Substitutions in a minibinder against Bacteroidales MobC

The target was the bacterial mobilization protein MobC from Bacteroidales, possibly a single domain of it: MEQKNNNKNKAIGGRPPLDKMEKRTEILSFKCTVLERHIINGKAMTAGVTLGEYIRNTAINGNITARLTPEDVKLIRSLSGMANNLNQLAKNANTFGYASVSESVSELADEIDKIIKLIKA

The starting design was a 90-residue minibinder: MSSESEILELFILASQGFYEAVKLLVDEDDDDDEVEELIKEVESLIEEVEEQLENPDPDEPPDFDDIVEKLNRAEKRLLDIYRRRRRRRR

The two are predicted to dock like this:
Amino acid sequence: MEQKNNNKNKAIGGRPPLDKMEKRTEILSFKCTVLERHIINGKAMTAGVTLGEYIRNTAINGNITARLTPEDVKLIRSLSGMANNLNQLAKNANTFGYASVSESVSELADEIDKIIKLIKA
Amino acid sequence: MSSESEILELFILASQGFYEAVKLLVDEDDDDDEVEELIKEVESLIEEVEEQLENPDPDEPPDFDDIVEKLNRAEKRLLDIYRRRRRRRR
Repeated sequence: MEQKNNNKNKAIGGRPPLDKMEKRTEILSFKCTVLERHIINGKAMTAGVTLGEYIRNTAINGNITARLTPEDVKLIRSLSGMANNLNQLAKNANTFGYASVSESVSELADEIDKIIKLIKA
Repeated sequence: MSSESEILELFILASQGFYEAVKLLVDEDDDDDEVEELIKEVESLIEEVEEQLENPDPDEPPDFDDIVEKLNRAEKRLLDIYRRRRRRRR
């Protein structure tokens, strides 16, 4: 069972006075469904903050998992094709007696597979 | 077709696939000197392998280890470019 520790030491030197950068003068807006509004509002109420404060804090401190772009999908397809060709090459090199080349090509195919996994992560 | 020719053809196919992958990294929003340099490197490799296939020299057989090393170097450059671009997007 882990016990939470409060970090109360906040090294803040020379806080600037409120100016244009610290005043909340900007408006951000978005559309959502009725269901989404109820969910977000419920979370804000549970946290004991206003809807606006909840949204602002979670957007600033939160993170969103990037989805694959169409370009990423095309890249994965091209690299997958290369890996397949390299595996075929490794098989043929081994059959023809080029065992060292076959091993090196197989290692390159494995590196291509690692790139593909990185893109998908 | 000789075993050397078959292996060279397969290297061309793999390199062509890699060439297409590198071309997908061309980005109108970035300075693409790195990507353009990598494209030229892979093009040069493909041309080199095609020359060996079309004009075999019985006194100087293909150096398959050299071809793999060049592909491996190009792969590492692709990975570095992709990682930097991905960090910018996130």

The site was a largely helical stretch of MobC, from about Asp72 to Ala121. The binder's helix 1 ran from target Phe96 and Tyr98 past Leu89 and Met82 to Lys74, while its helix 3 followed target Val101, Leu108 and Ile115 to the C-terminus. All structures and outcomes here came from computed predictions, with no affinity measured. Each trial altered the best design so far, called the parent, and substitutions always refer to the binder.

Trial 1. p.Gly17Phe was predicted to be strongly deleterious. Binder Gly17, in helix 1, had only grazed target Ser78, and with phenylalanine no reliable complex could be modelled. The ring may have been too bulky for the space between the helices. The starting design remained the parent.

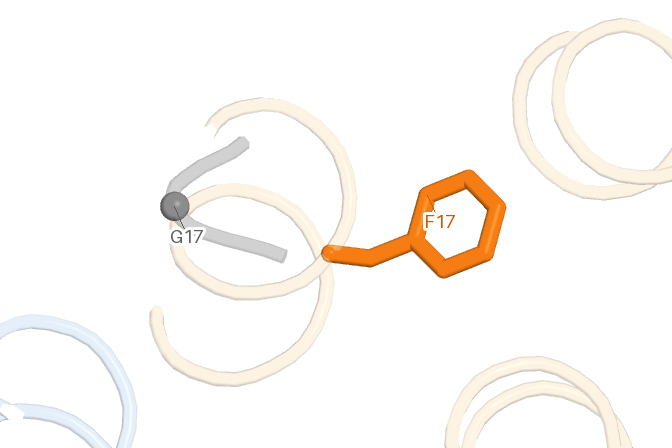
p.Gly17Phe overlaid on the parent's pose, with no target residue near enough to draw; close-ups show the old side chain in gray, the new in orange and target residues in blue. Here and below, any dashes link polar atoms that lie close in one sampled model; the description keeps to bonds found in a majority of the models.

Trial 2. p.Ile7Met was expected to enhance affinity and was carried forward. In helix 1, isoleucine had rested against target Leu89, Phe96 and Tyr98. Methionine kept these contacts and also reached Ala93, suggesting that a longer, flexible hydrophobic chain filled this partly aromatic pocket better.

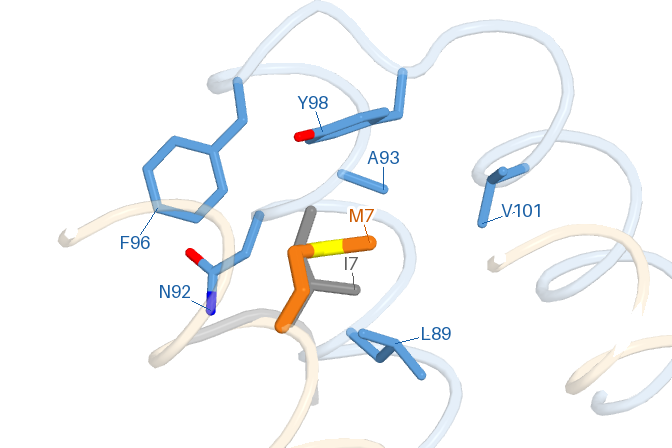
p.Ile7Met with target Leu89, Ala93, Phe96 and Tyr98.

Trial 3. p.Phe64Ile/p.Arg89Ser scored far below the parent and was discarded. In helix 3, binder Phe64 had lain against target Tyr98 and Val101, and binder Arg89 had formed a salt bridge with target Asp72. The variant had no dependable pose. Losing the ring, the charge or both could have been responsible.

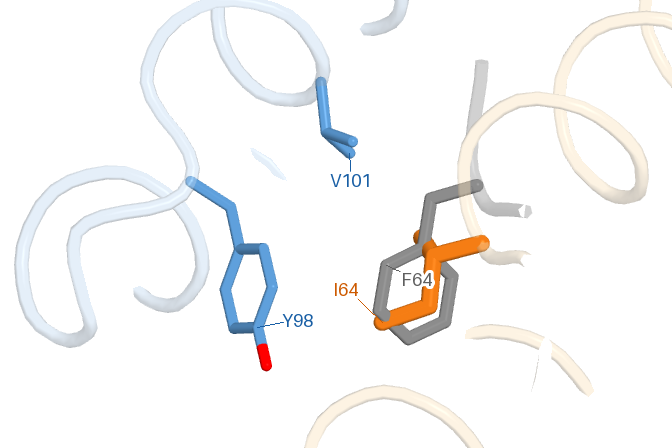
p.Phe64Ile with target Tyr98 and Val101.

Trial 4. With p.Met7Asn, predicted binding was much weaker, so methionine stayed. Asparagine still touched target Leu89 and hydrogen-bonded to Asn92, but lost Ala93, Phe96 and Tyr98. Binder Glu6 also left target Phe96. The new polar bond apparently could not replace the hydrophobic packing.

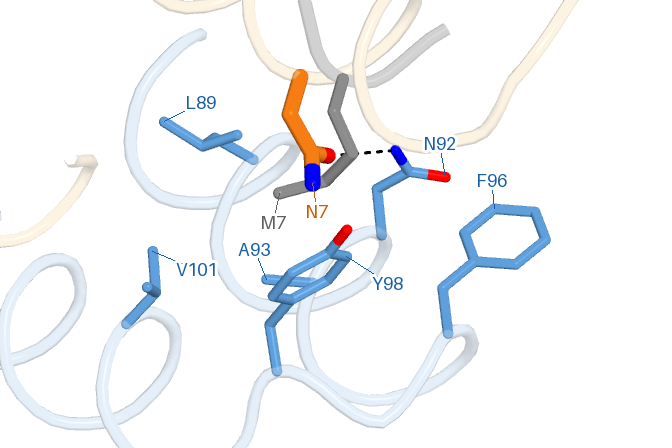
p.Met7Asn with target Leu89, Asn92, Ala93, Phe96 and Tyr98.

Trial 5. p.Ser3Val/p.Leu71Trp was predicted to diminish binding sharply and was dropped. The binder adopted another pose, in which position 3 exchanged target Phe96 for Tyr98 and Val101. Position 71, in helix 3, left target Leu108 for Leu79, Ser80 and Ala83, hydrogen-bonding to Ser80. Tryptophan may have been too large for the original site, but its effect was not isolated.

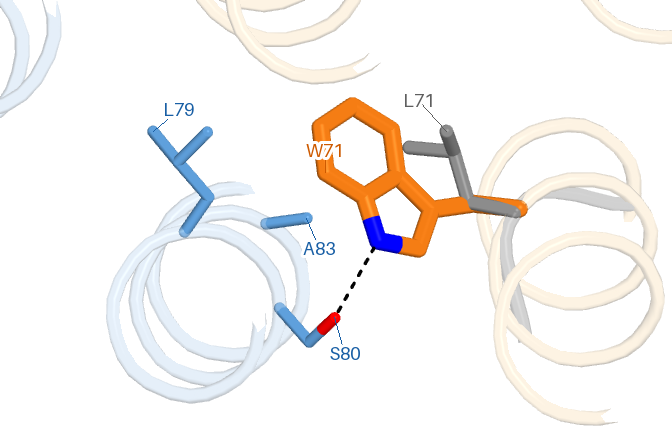
p.Leu71Trp with target Leu79, Ser80 and Ala83, the old binder overlaid on the new pose.

Trial 6. p.Phe11Glu was expected to reduce affinity greatly, and the parent stood. The helix 1 phenylalanine had nestled against target Leu89, Val101 and Val105, whereas glutamate gave no credible docking. Burying a carboxylate among these nonpolar side chains was probably too costly.

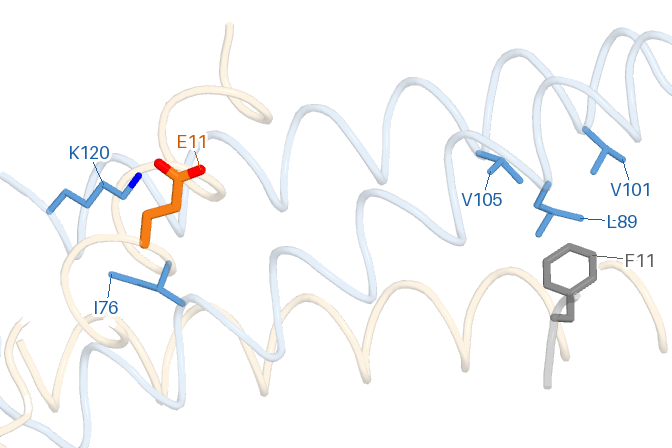
p.Phe11Glu overlaid on the parent's pose, with target residues including Leu89, Val101 and Val105.

Trial 7. p.Gly17Thr was predicted to be neutral and was not adopted. Where glycine had brushed target Ser78, threonine met Gly81 and Met82 and hydrogen-bonded to Asn85. Binder Leu13 gained target Asn85, while binder Arg83 lost target Leu118. The position seemed to have room for a small side chain, though the added contacts brought no net benefit.

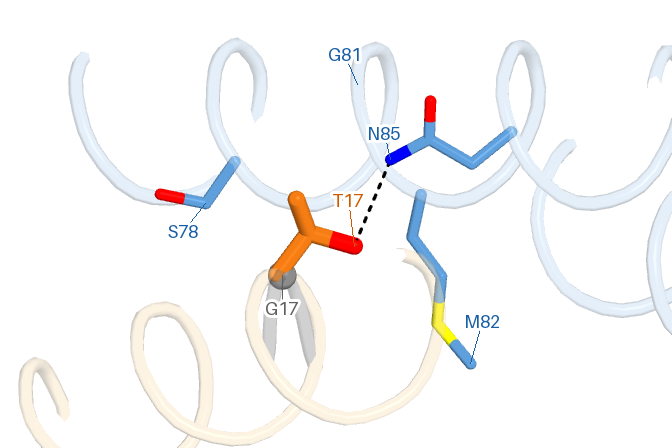
p.Gly17Thr with target Ser78, Gly81, Met82 and Asn85.

Trial 8. p.Ser3Pro scored above the parent and replaced it. Like serine, proline lay against target Phe96. Binder Glu4 gained packing and a hydrogen bond with target Tyr98, and binder Arg86 gained packing on target Leu118 but lost a hydrogen bond to the Ile119 backbone. Binder Leu10 and Arg83 lost target Asn92 and Leu118, respectively. Proline suits the first turn of a helix and stacks well on aromatic rings, so it may have steadied this end of the interface.

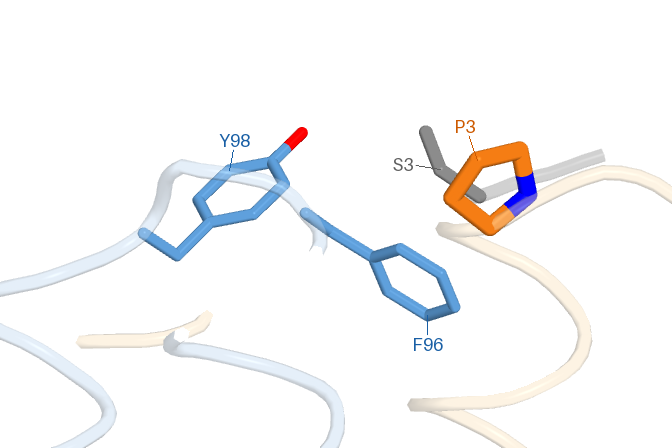
p.Ser3Pro with target Phe96 and Tyr98.

Trial 9. Predicted binding was far weaker with p.Tyr82Asp, which was rejected. The helix 3 tyrosine had spanned target Leu75, Leu118 and Ile119. In a different pose, aspartate instead touched target Leu68 and hydrogen-bonded to its backbone. A short, charged side chain presumably could not cover the hydrophobic patch that the ring had occupied.

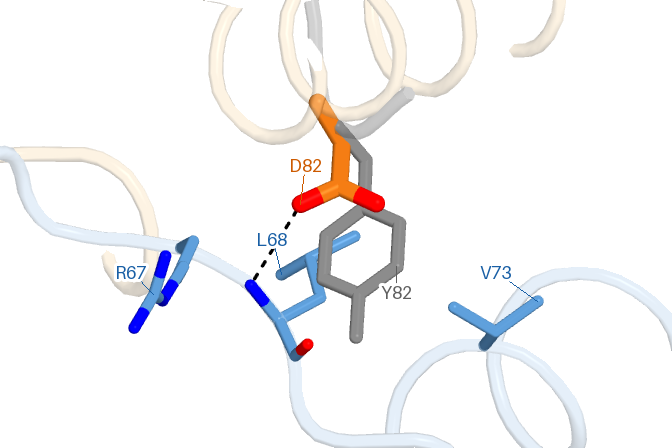
p.Tyr82Asp with target Arg67, Leu68 and Val73, the old binder overlaid on the new pose.

Trial 10. p.Glu6Thr was predicted to be deleterious and was set aside. Threonine preserved glutamate's contact with target Phe96, and binder Leu10 regained target Asn92. However, binder Glu4 no longer packed against target Tyr98, nor binder Arg86 against target Leu118. Glutamate favors helices, especially near their N-termini, so its replacement may have unsettled the start of helix 1.

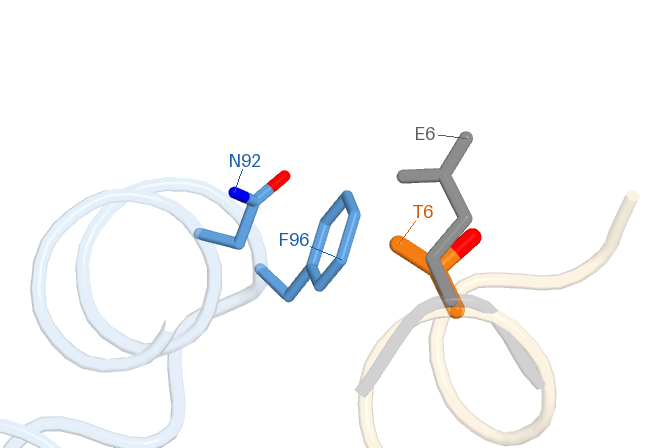
p.Glu6Thr with target Asn92 and Phe96.

Trial 11. p.Met7Gln/p.Phe11Met fell far below the parent in predicted binding and went no further. Binder Met7 had contacted target Leu89, Ala93, Phe96 and Tyr98, and binder Phe11 had contacted target Leu89 and Val105. No trustworthy pose remained. Adding polarity and removing a ring within one hydrophobic cluster offered a plausible explanation, though the two effects could not be separated.

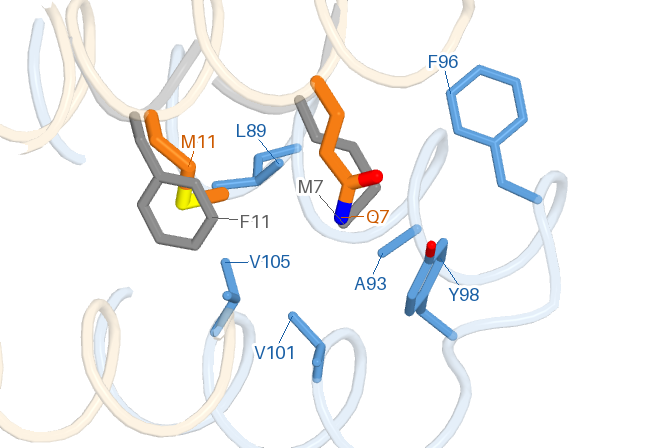
p.Met7Gln/p.Phe11Met overlaid on the parent's pose, with target Leu89, Ala93, Phe96, Tyr98, Val101 and Val105.

Trial 12. p.Phe18Val/p.Leu78Met was expected to reduce affinity substantially and was not kept. Binder Phe18, in helix 1, had covered target Met82, but in the altered pose valine only skimmed target Leu79. Position 78, in helix 3, went from a faint contact with target Leu79 to packing against Ile76. The loss of a favorable methionine–aromatic pairing may have contributed, but neither substitution was tried alone.

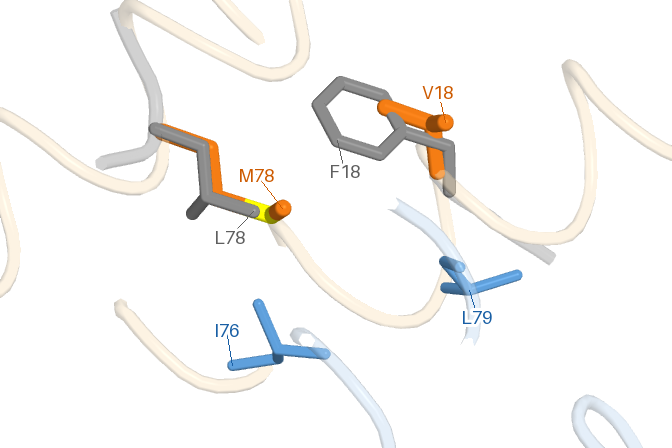
p.Phe18Val/p.Leu78Met with target Ile76 and Leu79, the old binder overlaid on the new pose.

Trial 13. p.Ala21Glu was predicted to diminish binding, so alanine was retained. This helix 1 position left target Leu79 for Ser78 and Met82, hydrogen-bonding to Ser78. Binder Leu10, Asn72 and Leu79 gained contacts, but binder Glu4, Phe11 and Ala14 lost their packing on target Tyr98, Val105 and Leu86, respectively. The larger, charged side chain probably disturbed the close fit along helix 1.

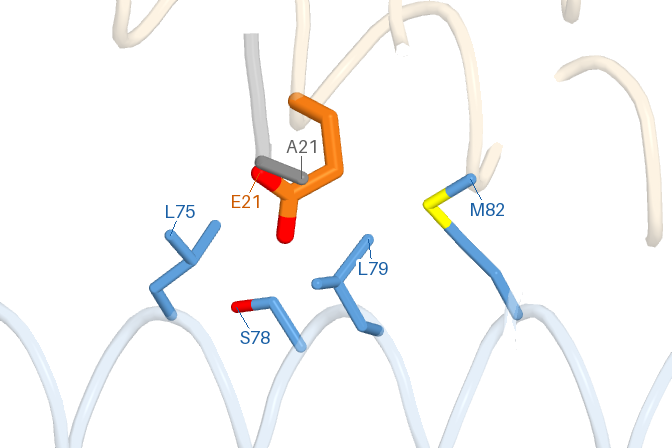
p.Ala21Glu with target Leu75, Ser78, Leu79 and Met82.

Trial 14. p.Glu6Ile scored far below the parent, which was kept. The binder docked differently, with position 6 against target Tyr98 instead of Phe96. Greater hydrophobicity did not help beside these rings. Like threonine, isoleucine removed the charge and added a branch near the backbone, either of which might have mattered.

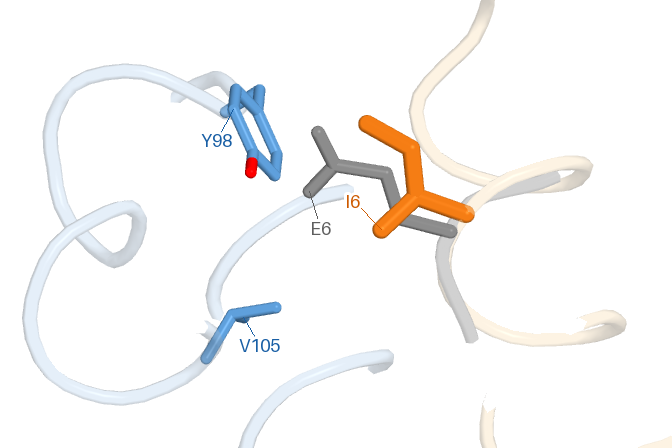
p.Glu6Ile with target Tyr98 and Val105, the old binder overlaid on the new pose.

Trial 15. p.Glu6Pro was predicted to be severely deleterious and was abandoned. The pose shifted, and proline found no stable partner in place of target Phe96. Packing was also lost between binder Glu4 and target Tyr98, binder Met7 and target Phe96, and binder Arg86 and target Leu118. Lying deeper in the helix than position 3, this proline probably broke backbone hydrogen bonding, besides removing the charge.

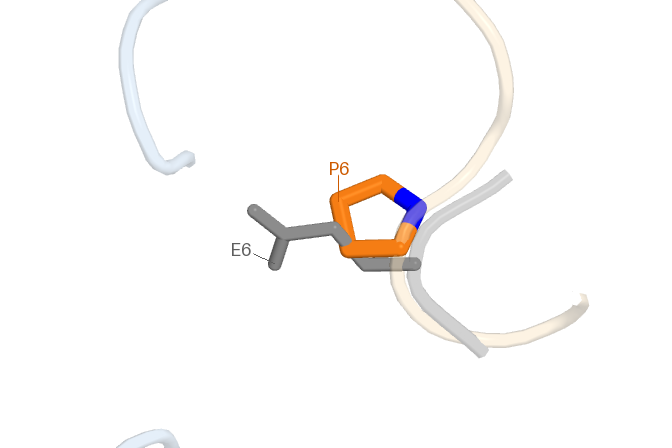
p.Glu6Pro, the old binder overlaid on the new pose, with no target residue near enough to draw.

Trial 16. p.Leu10Ile/p.Leu71Met made predicted binding much weaker, and both leucines stayed. In a new pose, binder position 10 moved from target Gln88 and Leu89 to Leu86, Val105 and Ala109, while binder position 71 moved from target Leu108 to Ala83. Both substitutions preserved hydrophobicity, so shape may have mattered, but the contacts did not reveal which drove the change.

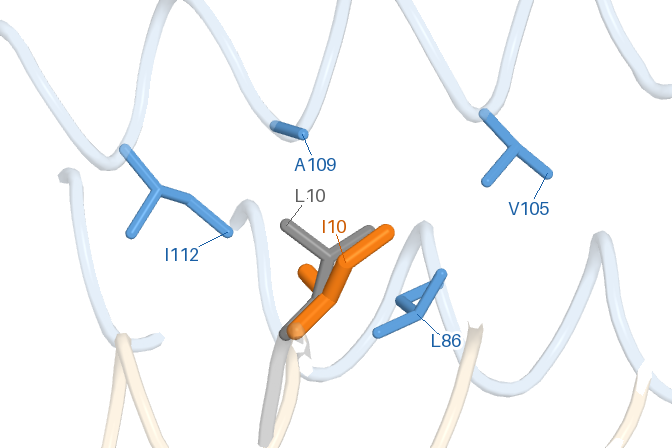
p.Leu10Ile with target Leu86, Val105, Ala109 and Ile112, the old binder overlaid on the new pose.

Trial 17. p.Leu24Thr/p.Val68Ile was predicted to boost binding and became the parent. In helix 1, position 24 kept target Lys74 but released Leu75. In helix 3, position 68 extended from target Ser104 to Val101 and Val105 as well. Binder Met7 also reached target Val101, while binder Arg86 lost its packing on target Leu118. Fuller packing around the valines was a plausible cause, although the credit belonged to the pair.

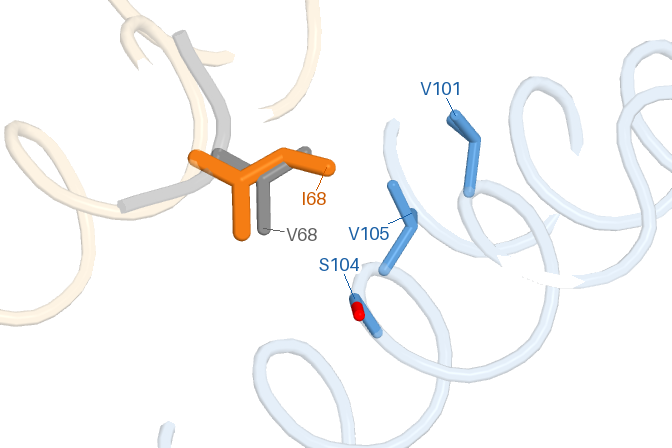
p.Val68Ile with target Val101, Ser104 and Val105.

Trial 18. p.Arg86Lys left predicted binding essentially unchanged, and arginine was kept. Near the end of helix 3, it had hydrogen-bonded to the backbone of target Leu118 and Ala121, which lysine only grazed. Those bonds therefore seemed to contribute little, at least while a positive charge remained.

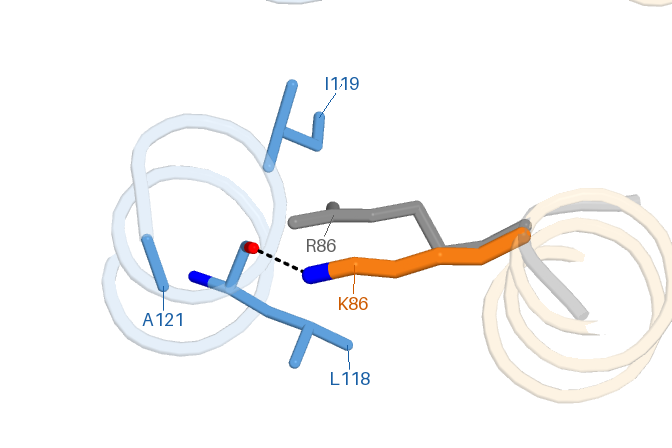
p.Arg86Lys with target Leu118, Ile119 and Ala121.

Trial 19. p.Glu75Leu scored about level with the parent and was not taken up. The helix 3 glutamate had lain against target Leu108, Ile112 and Ile115, close to the like charge of Glu111. Leucine kept both isoleucines and exchanged Leu108 for Glu111. Binder Thr24 and Asn72 gained target Leu75 and Leu108, respectively, and binder Tyr82 hydrogen-bonded to target Asp72. The contacts did not explain why these gains and the removal of a possible repulsion brought no benefit.

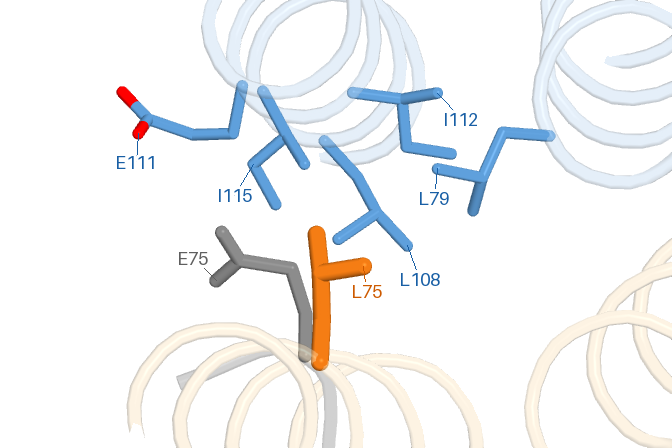
p.Glu75Leu with target Leu108, Glu111, Ile112 and Ile115.

The best design came from trial 17 and carried p.Ser3Pro/p.Ile7Met/p.Leu24Thr/p.Val68Ile. It scored far above the starting design, with a confidently predicted interface.

Final sequence: MSPESEMLELFILASQGFYEAVKTLVDEDDDDDEVEELIKEVESLIEEVEEQLENPDPDEPPDFDDIIEKLNRAEKRLLDIYRRRRRRRR

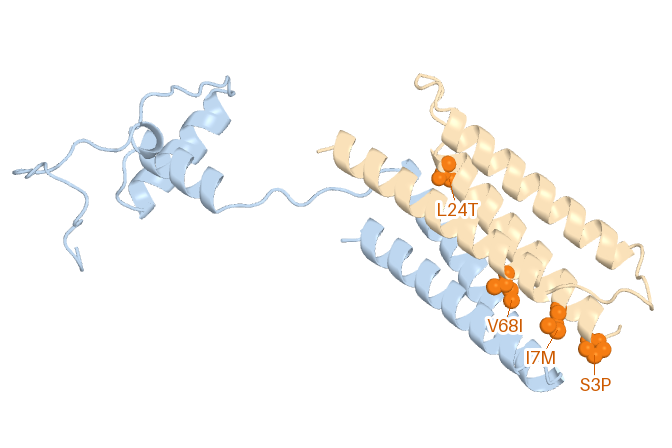
The whole final complex, with the target in pale blue, the binder in pale orange and side chains that differ from the start as orange spheres.

For this target, the predictions favored well-fitted hydrophobic packing at both ends of the site. Around target Leu89, Phe96, Tyr98 and Val105, they favored a flexible nonpolar methionine at binder position 7 and phenylalanine at 11, with proline at 3 and glutamate at 6 near the start of the helix. At the other end, they favored the ring of binder Tyr82 against target Leu75, Leu118 and Ile119. Between these anchors, small residues suited binder positions 17 (glycine or threonine) and 21 (alanine).

Support for binder Leu10, Phe18, Thr24, Phe64, Ile68, Leu71 and Arg89 came only from paired substitutions, so their individual importance remained uncertain. Position 75 accepted leucine and position 86 accepted lysine, without predicted gain. The predictions argued against polar or charged replacements at binder positions 7, 11, 21 and 82, a bulky ring at 17, and threonine, isoleucine or proline at 6. New hydrogen bonds did not make up for lost hydrophobic packing.